# A minibinder for an IPExxxVDY family protein

The target is an IPExxxVDY family protein from Flavobacteriaceae, possibly a single domain of it, and the binder is a 91-residue miniprotein. All structures and binding effects here are computed; none of these binders was made or assayed.

Target sequence: MAIHRLLDDFEETEFTLIALHSHLEDYRLAYWLNKALNIRLSKAETIEIAAQKVFENFEWLNEQEDVMWNLVANTTYIQKKRRKAVFSLFEAEEQPVKGYLIPEMKKVDYFLKIDTEEMYLNISDITSKIQQIPNIITTYKVAANQLKSKTNLIF

Starting binder: MNLERIAELVKERVKGAEDLKIILGEDNRYISFTYKGYKLRIYDLGDEFEMIVRNEKGNELLEFFFKDEKQLLKALERAVDMIESLVKSKQ

The predicted pose of the binder on its target:
């Protein structure tokens, strides 16, 4: 197998990334997104990255338009195991530890990833429709290529 | 809502905003300011506004669309929070 070097291709495949701030549970958010955007997200295999971080994922491949849609949770909870010194004078309260898909954007609840090579995306139209969903706090586009953790979004 | 009102809100809500300017060209109407090295522009598109946040190198990071003052204030809060987080992660 030959290794090929493409000197002119610094940018990986571009996709559109939209941040969503909402207290909605993932299945409810997916339902409302499907209605608002006329898409067909359904629960799919979770996204796993290092350190046992597993993030909920909803997915739809629109084969006609060759567009892949993903709704991915930005947070997950990892239960810490009890410390060896449980008899100590302090009993640390067990707190779930948050893991993040994109740690540099910790306050984002979900990302909507739209991967297409040919389709024009009207970001104003998409975000306007999302903002009409009950319990959406804020939504906006993020330049994924500027994220330190961008490789976590290649799935 | 207009750019003068938006400029007032930026001055009021974004402490540390620098170089606030209002540009009223025929085809290009926007507010420009800097926050902790990040450049923000809010364009008047007629039926809505677009805010773009760029890093020090001029690369776009965030793009918001809004139509009213409530949405503007939320967008400003998110942009400031994100810039603060990015500044801390560099240090």
């Amino acid at each position: 197998m030959a290794i090929h070097r493409l000197l002119d291709d610094f940018e990986e495949t571009e996709f559109t990334l939209i941040a969503l701030h909402s207290h909605l549970e993932d299945y409810r958010l997916a339902y409302w997104l499907n209605k608002a955007l006329n898409i067909r997200l359904s629960k799919a295999e979770t996204i796993e990255i290092a350190a046992q971080k597993v993030f909920e994922n909803f997915e739809w491949l629109n084969e006609q338009e060759d567009v892949m849609w993903n709704l991915v949770a930005n947070t997950t909870y990892i239960q810490k195991k009890r410390r060896k010194a449980v008899f100590s004078l302090f009993e640390a309260e067990e707190q779930p530890v948050k893991g993040y898909l994109i740690p540099e954007m910790k306050k984002v609840d979900y990302f909507l990833k739209i991967d297409t090579e040919e389709m024009y995306l009207n970001i104003s139209d998409i975000t306007s429709k999302i903002q009409q969903i009950p319990n959406i706090i804020t939504t906006y586009k993020v330049a994924a290529n500027q994220l330190k953790s961008k490789t976590n979004l290649i799935f | 809502m207009n750019l003068e009102r938006i400029a007032e809100l930026v001055k009021e809500r974004v402490k540390g905003a620098e170089d606030l300017k209002i540009i009223l060209g025929e085809d290009n109407r926007y507010i420009s300011f800097t926050y902790k090295g990040y450049k923000l522009r809010i364009y008047d598109l007629g039926d809505e506004f677009e805010m773009i946040v760029r890093n020090e190198k001029g690369n776009e990071l965030l793009e918001f669309f809004f139509k009213d003052e409530k949405q503007l204030l939320k967008a400003l809060e998110r942009a400031v929070d994100m810039i603060e987080s990015l500044v801390k992660s560099k240090q």

The starting design lays its fifth strand alongside a target strand, with backbone hydrogen bonds from binder L61 to target A143 and from binder E63 to target K141. Binder L62 and F64 rest on target Y140, while binder F65 meets target I123, S124 and Q131. The binder's second helix adds contacts through Q71, R78, D81 and M82, and its loops offer hydrogen bonds to target S124 and Q146.

Each candidate carries one replacement in the binder and is compared with the parent, the best design up to that point.

## 1. L61A

L61A is expected to reduce affinity sharply. In the parent, this fifth-strand leucine pairs its backbone with target A143; with alanine, no reliable binding pose emerges. Alanine can make the same backbone bond, so the larger side chain probably helps hold the strand in place. Leucine stays.

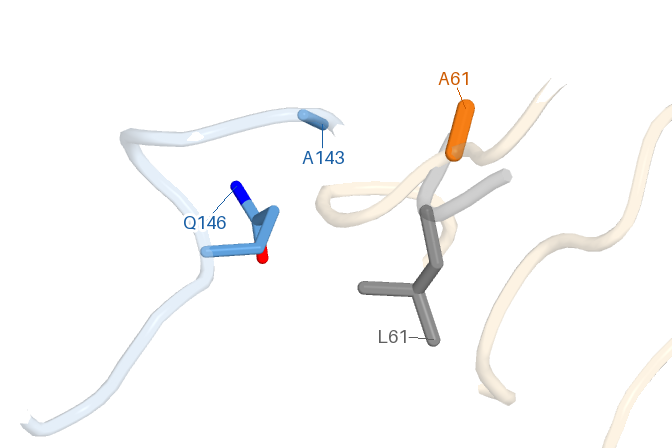
L61A overlaid on the parent's pose near target A143 and Q146, with the old side chain gray, the new one orange and target residues blue. Throughout, dashed lines are the polar contacts of just the one model drawn; a bond that most other predictions lack is treated as absent in the text.

## 2. F65L

With F65L, the candidate ranks far worse. The phenylalanine, further along the same strand, lies against target I123 and S124 and makes a backbone hydrogen bond to target Q131. The leucine variant cannot be placed with confidence. Hydrophobicity alone seems insufficient here, and the ring's breadth may be needed to cover the target helix.

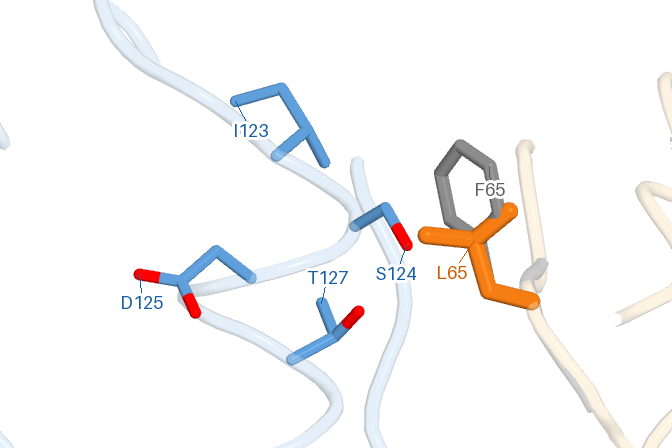
F65L overlaid on the parent's pose beside target I123, S124, D125 and T127.

## 3. E63Y

On introducing E63Y, the modelled interface deteriorates severely. The glutamate sits midway along the pairing strand, bonded backbone to backbone with target K141, and the tyrosine variant has no dependable pose. Losing a negative charge near that lysine could be responsible, as could the added bulk.

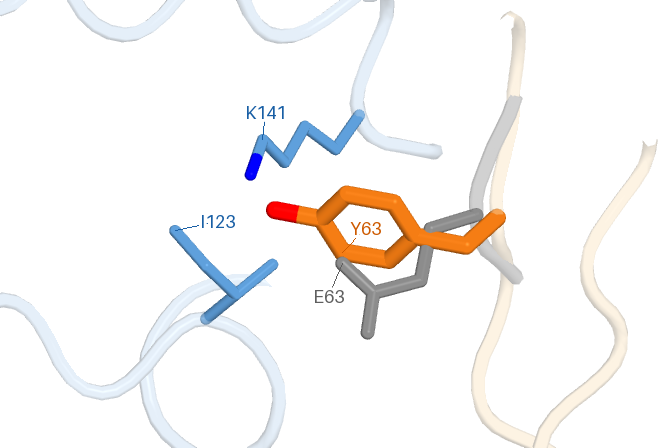
E63Y overlaid on the parent's pose near target I123 and K141.

## 4. L62M

L62M is expected to enhance affinity substantially. This fifth-strand leucine contacts target Y140 and V142, whereas methionine keeps only Y140. Elsewhere, binder K74 comes to rest on target I137, and binder N59 loses its hydrogen bond to target Q146. The flexible, unbranched methionine may let the binder settle more comfortably, though these contacts do not fully explain so large a gain. This candidate becomes the parent.

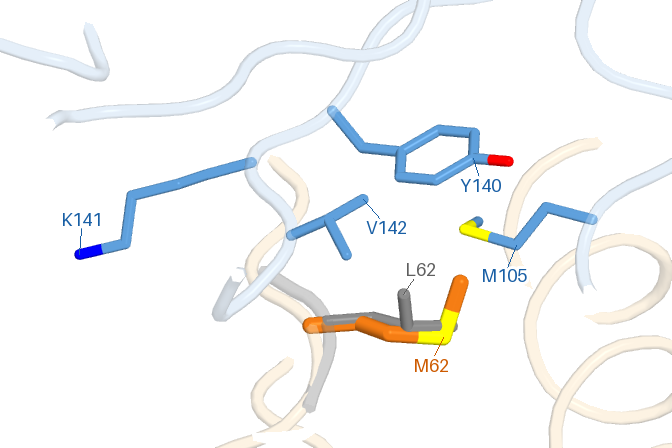
L62M with target M105, Y140, K141 and V142.

## 5. Q71F

The Q71F candidate ranks better. In the binder's second helix, a glutamine hydrogen-bonded to target Q131 gives way to a ring that packs against the same residue. An exposed hydrogen bond competes with water and often contributes little, so burying surface may be the better use of this position. F71 is carried forward alongside M62.

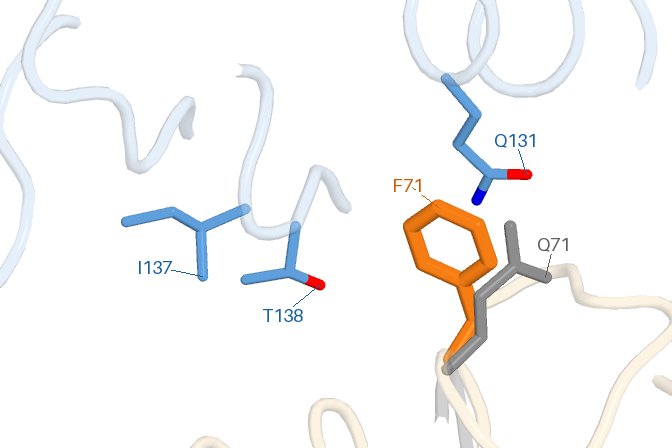
Q71F with target Q131, I137 and T138.

## 6. M82Q

With M82Q, the modelled interface improves. Methionine, later in the second helix, leans on target M105. Glutamine preserves that contact and adds a hydrogen bond to the backbone of target E104, while binder S85 gives up its own bond to that backbone. The advantage plausibly comes from one side chain both packing and satisfying an exposed loop backbone. Q82 joins M62 and F71 in the parent.

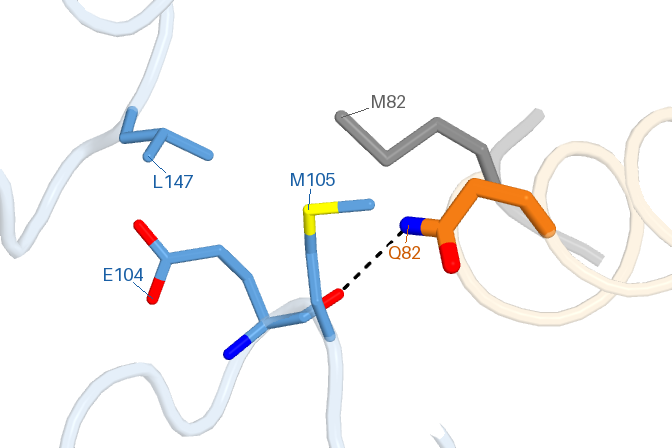
M82Q with target E104, M105 and L147.

## 7. D81Q

The candidate bearing D81Q ranks much worse. The second-helix aspartate packs against target K107 and forms a salt bridge with it, but glutamine only grazes the lysine. A neutral amide appears to be a poor substitute for the charge, and aspartate is retained.

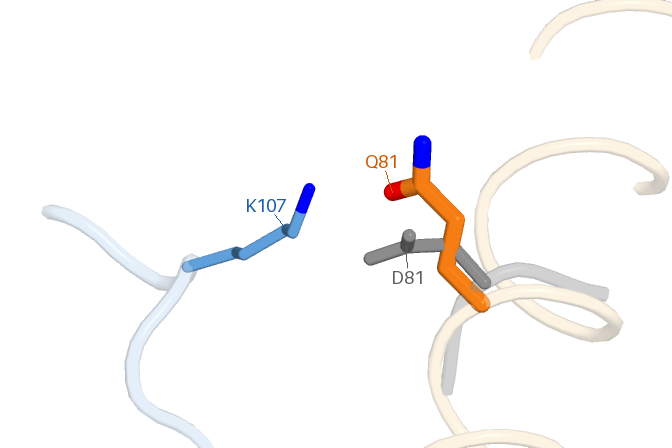
D81Q beside target K107.

## 8. F64P

For F64P, the expected reduction in affinity is large. Phenylalanine in the pairing strand lies on target Y140, and with proline no convincing complex is predicted. Proline removes the aromatic ring, lacks a backbone NH and constrains the strand, so packing and backbone geometry may both suffer.

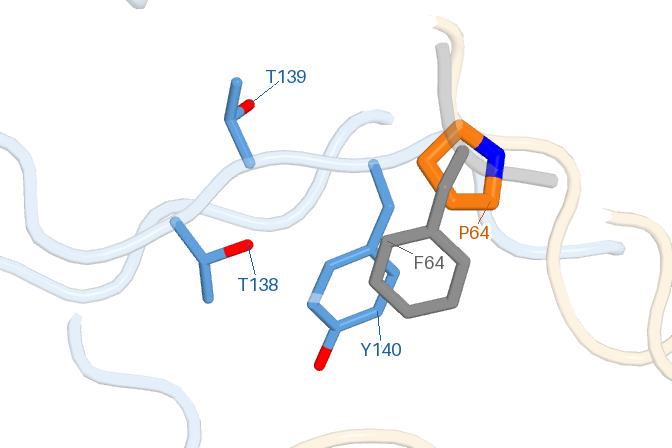
F64P overlaid on the parent's pose near target T138, T139 and Y140.

## 9. I23V

I23V leaves the ranking essentially unchanged. The position is in the binder's first strand, where neither residue makes lasting contact with the target. Both side chains are branched and suit a strand, which may be why the trim is tolerated. The parent keeps isoleucine.

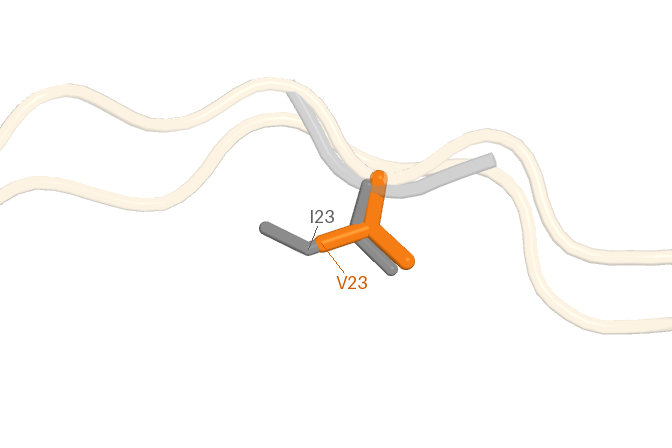
I23V, with no target residue close enough to be drawn.

## 10. K67T

K67T ranks worse than the parent. The lysine, in a binder loop after the pairing strand, just brushes target S128, and threonine makes no persistent contact. So faint an interaction hardly explains the loss; an effect on loop shape or charge is possible.

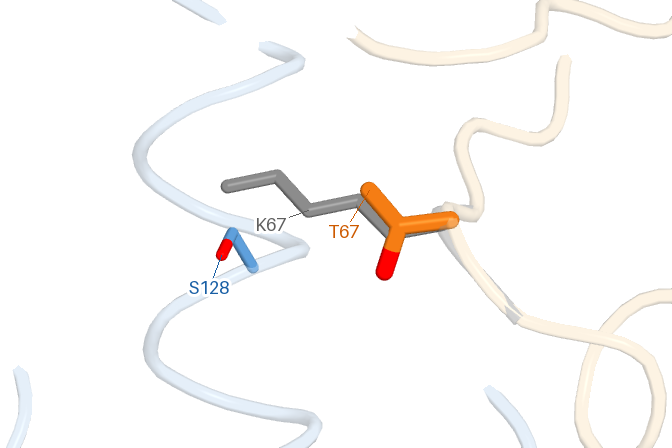
K67T near target S128.

## 11. L61R

With L61R, the modelled interface deteriorates drastically. In the current parent, the leucine packs against target Q146 as well as pairing with target A143. Arginine, like alanine earlier, yields no trustworthy pose. That both a small residue and a long, charged one fare badly suggests a need for nonpolar bulk of about leucine's size.

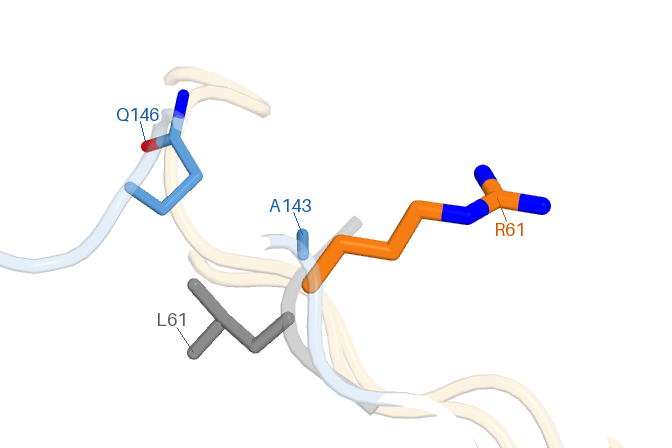
L61R overlaid on the parent's pose near target A143 and Q146.

## 12. D81A

D81A is expected to reduce affinity greatly. The packing and the salt bridge with target K107 both disappear, and alanine finds no stable partner on the target. Together with the glutamine result, this points to the carboxylate as the valuable feature of this helix position.

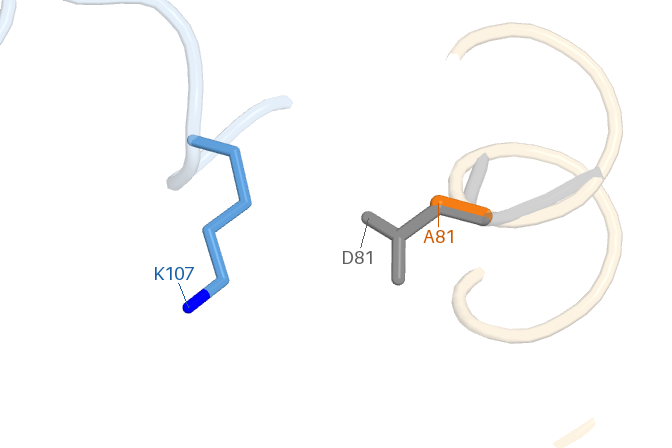
D81A beside target K107.

## 13. E48L

The E48L candidate ranks about level with the parent. Glutamate in this binder loop hydrogen-bonds to target S124, which leucine scarcely reaches. The bond therefore seems dispensable, but the nonpolar side chain brings no advantage, so glutamate remains.

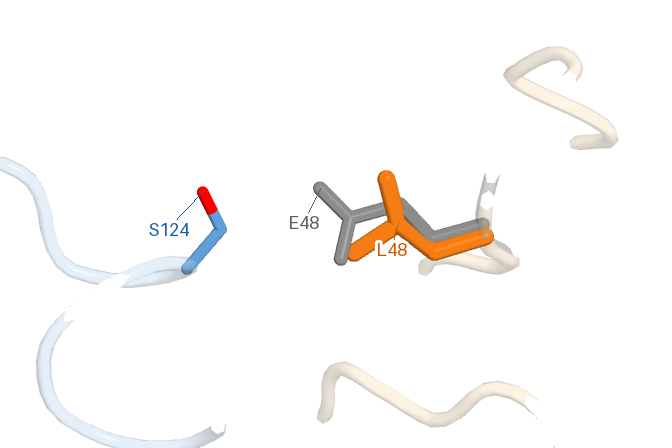
E48L beside target S124.

## 14. E63R

E63R ranks far below the parent. The glutamate's backbone pairing with target K141 gives way to a complex too uncertain to describe. Arginine reverses the charge next to a target lysine and is also larger, and either change could unsettle the strand.

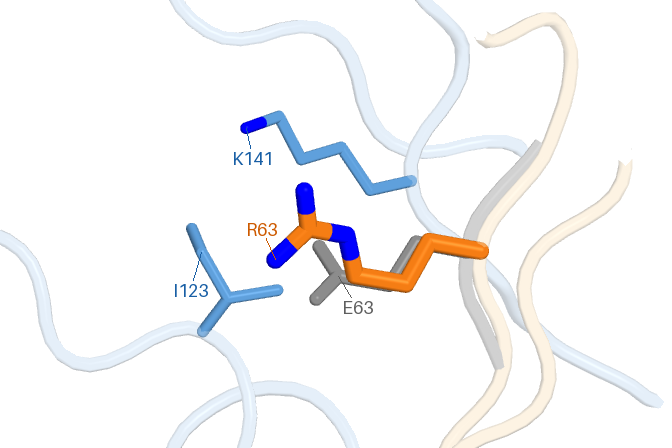
E63R overlaid on the parent's pose near target I123 and K141.

## 15. E63H

Under E63H, the modelled interface deteriorates markedly. The backbone bond to target K141 survives, and binder E60 even gains a salt bridge to that lysine, so the contacts do not account for the decline. Histidine does share the loss of negative charge with the other replacements tried here.

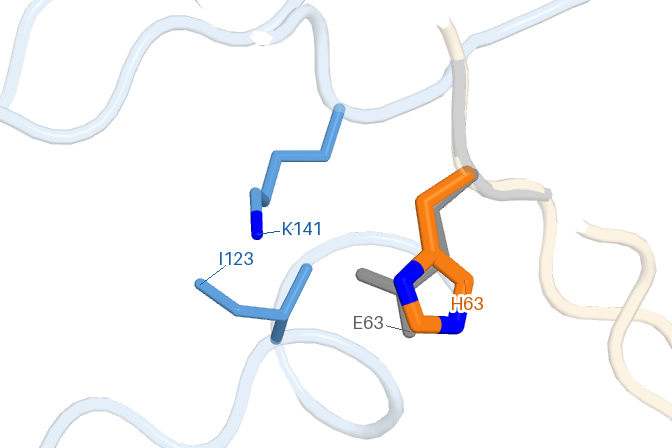
E63H with target I123 and K141.

## 16. E63Y

E63Y, now placed in the parent carrying L62M/Q71F/M82Q, ranks worse. This time the complex holds: tyrosine keeps the backbone bond to target K141 and adds packing against target K141 and A143. Extra contact does not make up for the glutamate. Its charge or slimmer shape may matter, although no salt bridge from E63 is evident.

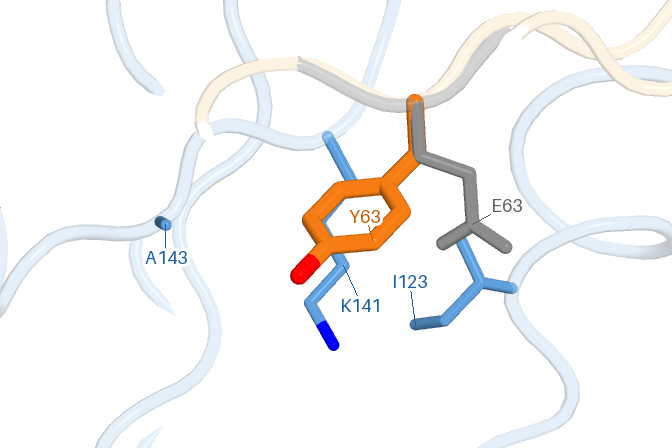
E63Y with target I123, K141 and A143.

## 17. K74L

K74L is expected to reduce affinity. Both side chains pack against target I137 from the binder's second helix, leaving the difference unexplained by contacts. Lysine may suit the spot because its long aliphatic stem can touch the isoleucine while its charged tip stays in water. Lysine is kept.

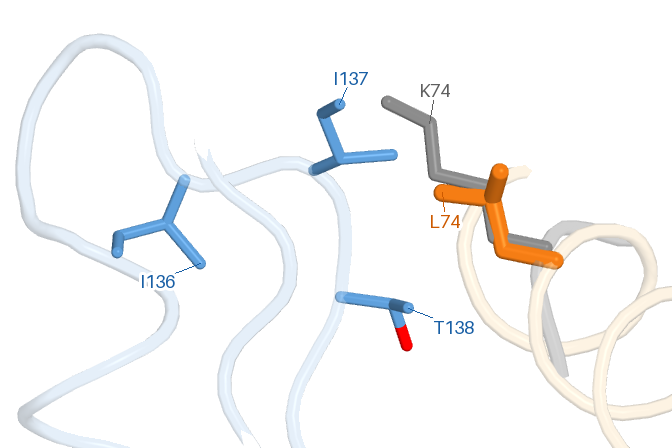
K74L with target I136, I137 and T138.

## The resulting design

The best design is L62M/Q71F/M82Q. It ranks far better than the start, and its interface is predicted with confidence.

Final binder: MNLERIAELVKERVKGAEDLKIILGEDNRYISFTYKGYKLRIYDLGDEFEMIVRNEKGNELMEFFFKDEKFLLKALERAVDQIESLVKSKQ

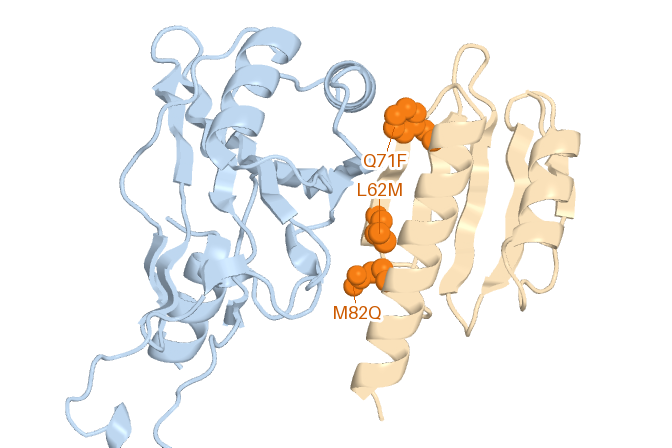
The whole final complex, with the target pale blue, the binder pale orange and the side chains that differ from the start as orange spheres.

## What this target asks of a binder

The predictions favor a binder strand paired with the target's backbone at K141 and A143. Along that strand, they favor leucine at binder position 61 against target Q146, flexible methionine at 62 and phenylalanine at 64 on target Y140, glutamate at 63 opposite target K141, and phenylalanine at 65 over target I123 and S124.

From the binder's second helix, they favor an aromatic ring at 71 against target Q131, lysine at 74 on target I137, and a negative charge at 81 for target K107. Position 82 does well with a glutamine that packs on target M105 while bonding to the backbone of target E104. Binder R78 contacts target H21 and Y140, but its importance is untested.

The changes to avoid in the binder, by these predictions, are proline at 64, a smaller aliphatic residue at 65, alanine or arginine at 61, aromatic or basic residues at 63, and a neutral residue at 81. Threonine at 67 and leucine at 74 also carry a cost, while positions 23 and 48 tolerate the replacements tried. Added contacts alone are an unreliable guide: the predictions favor keeping the strand pairing and the salt bridge to target K107, then refining the fit around them.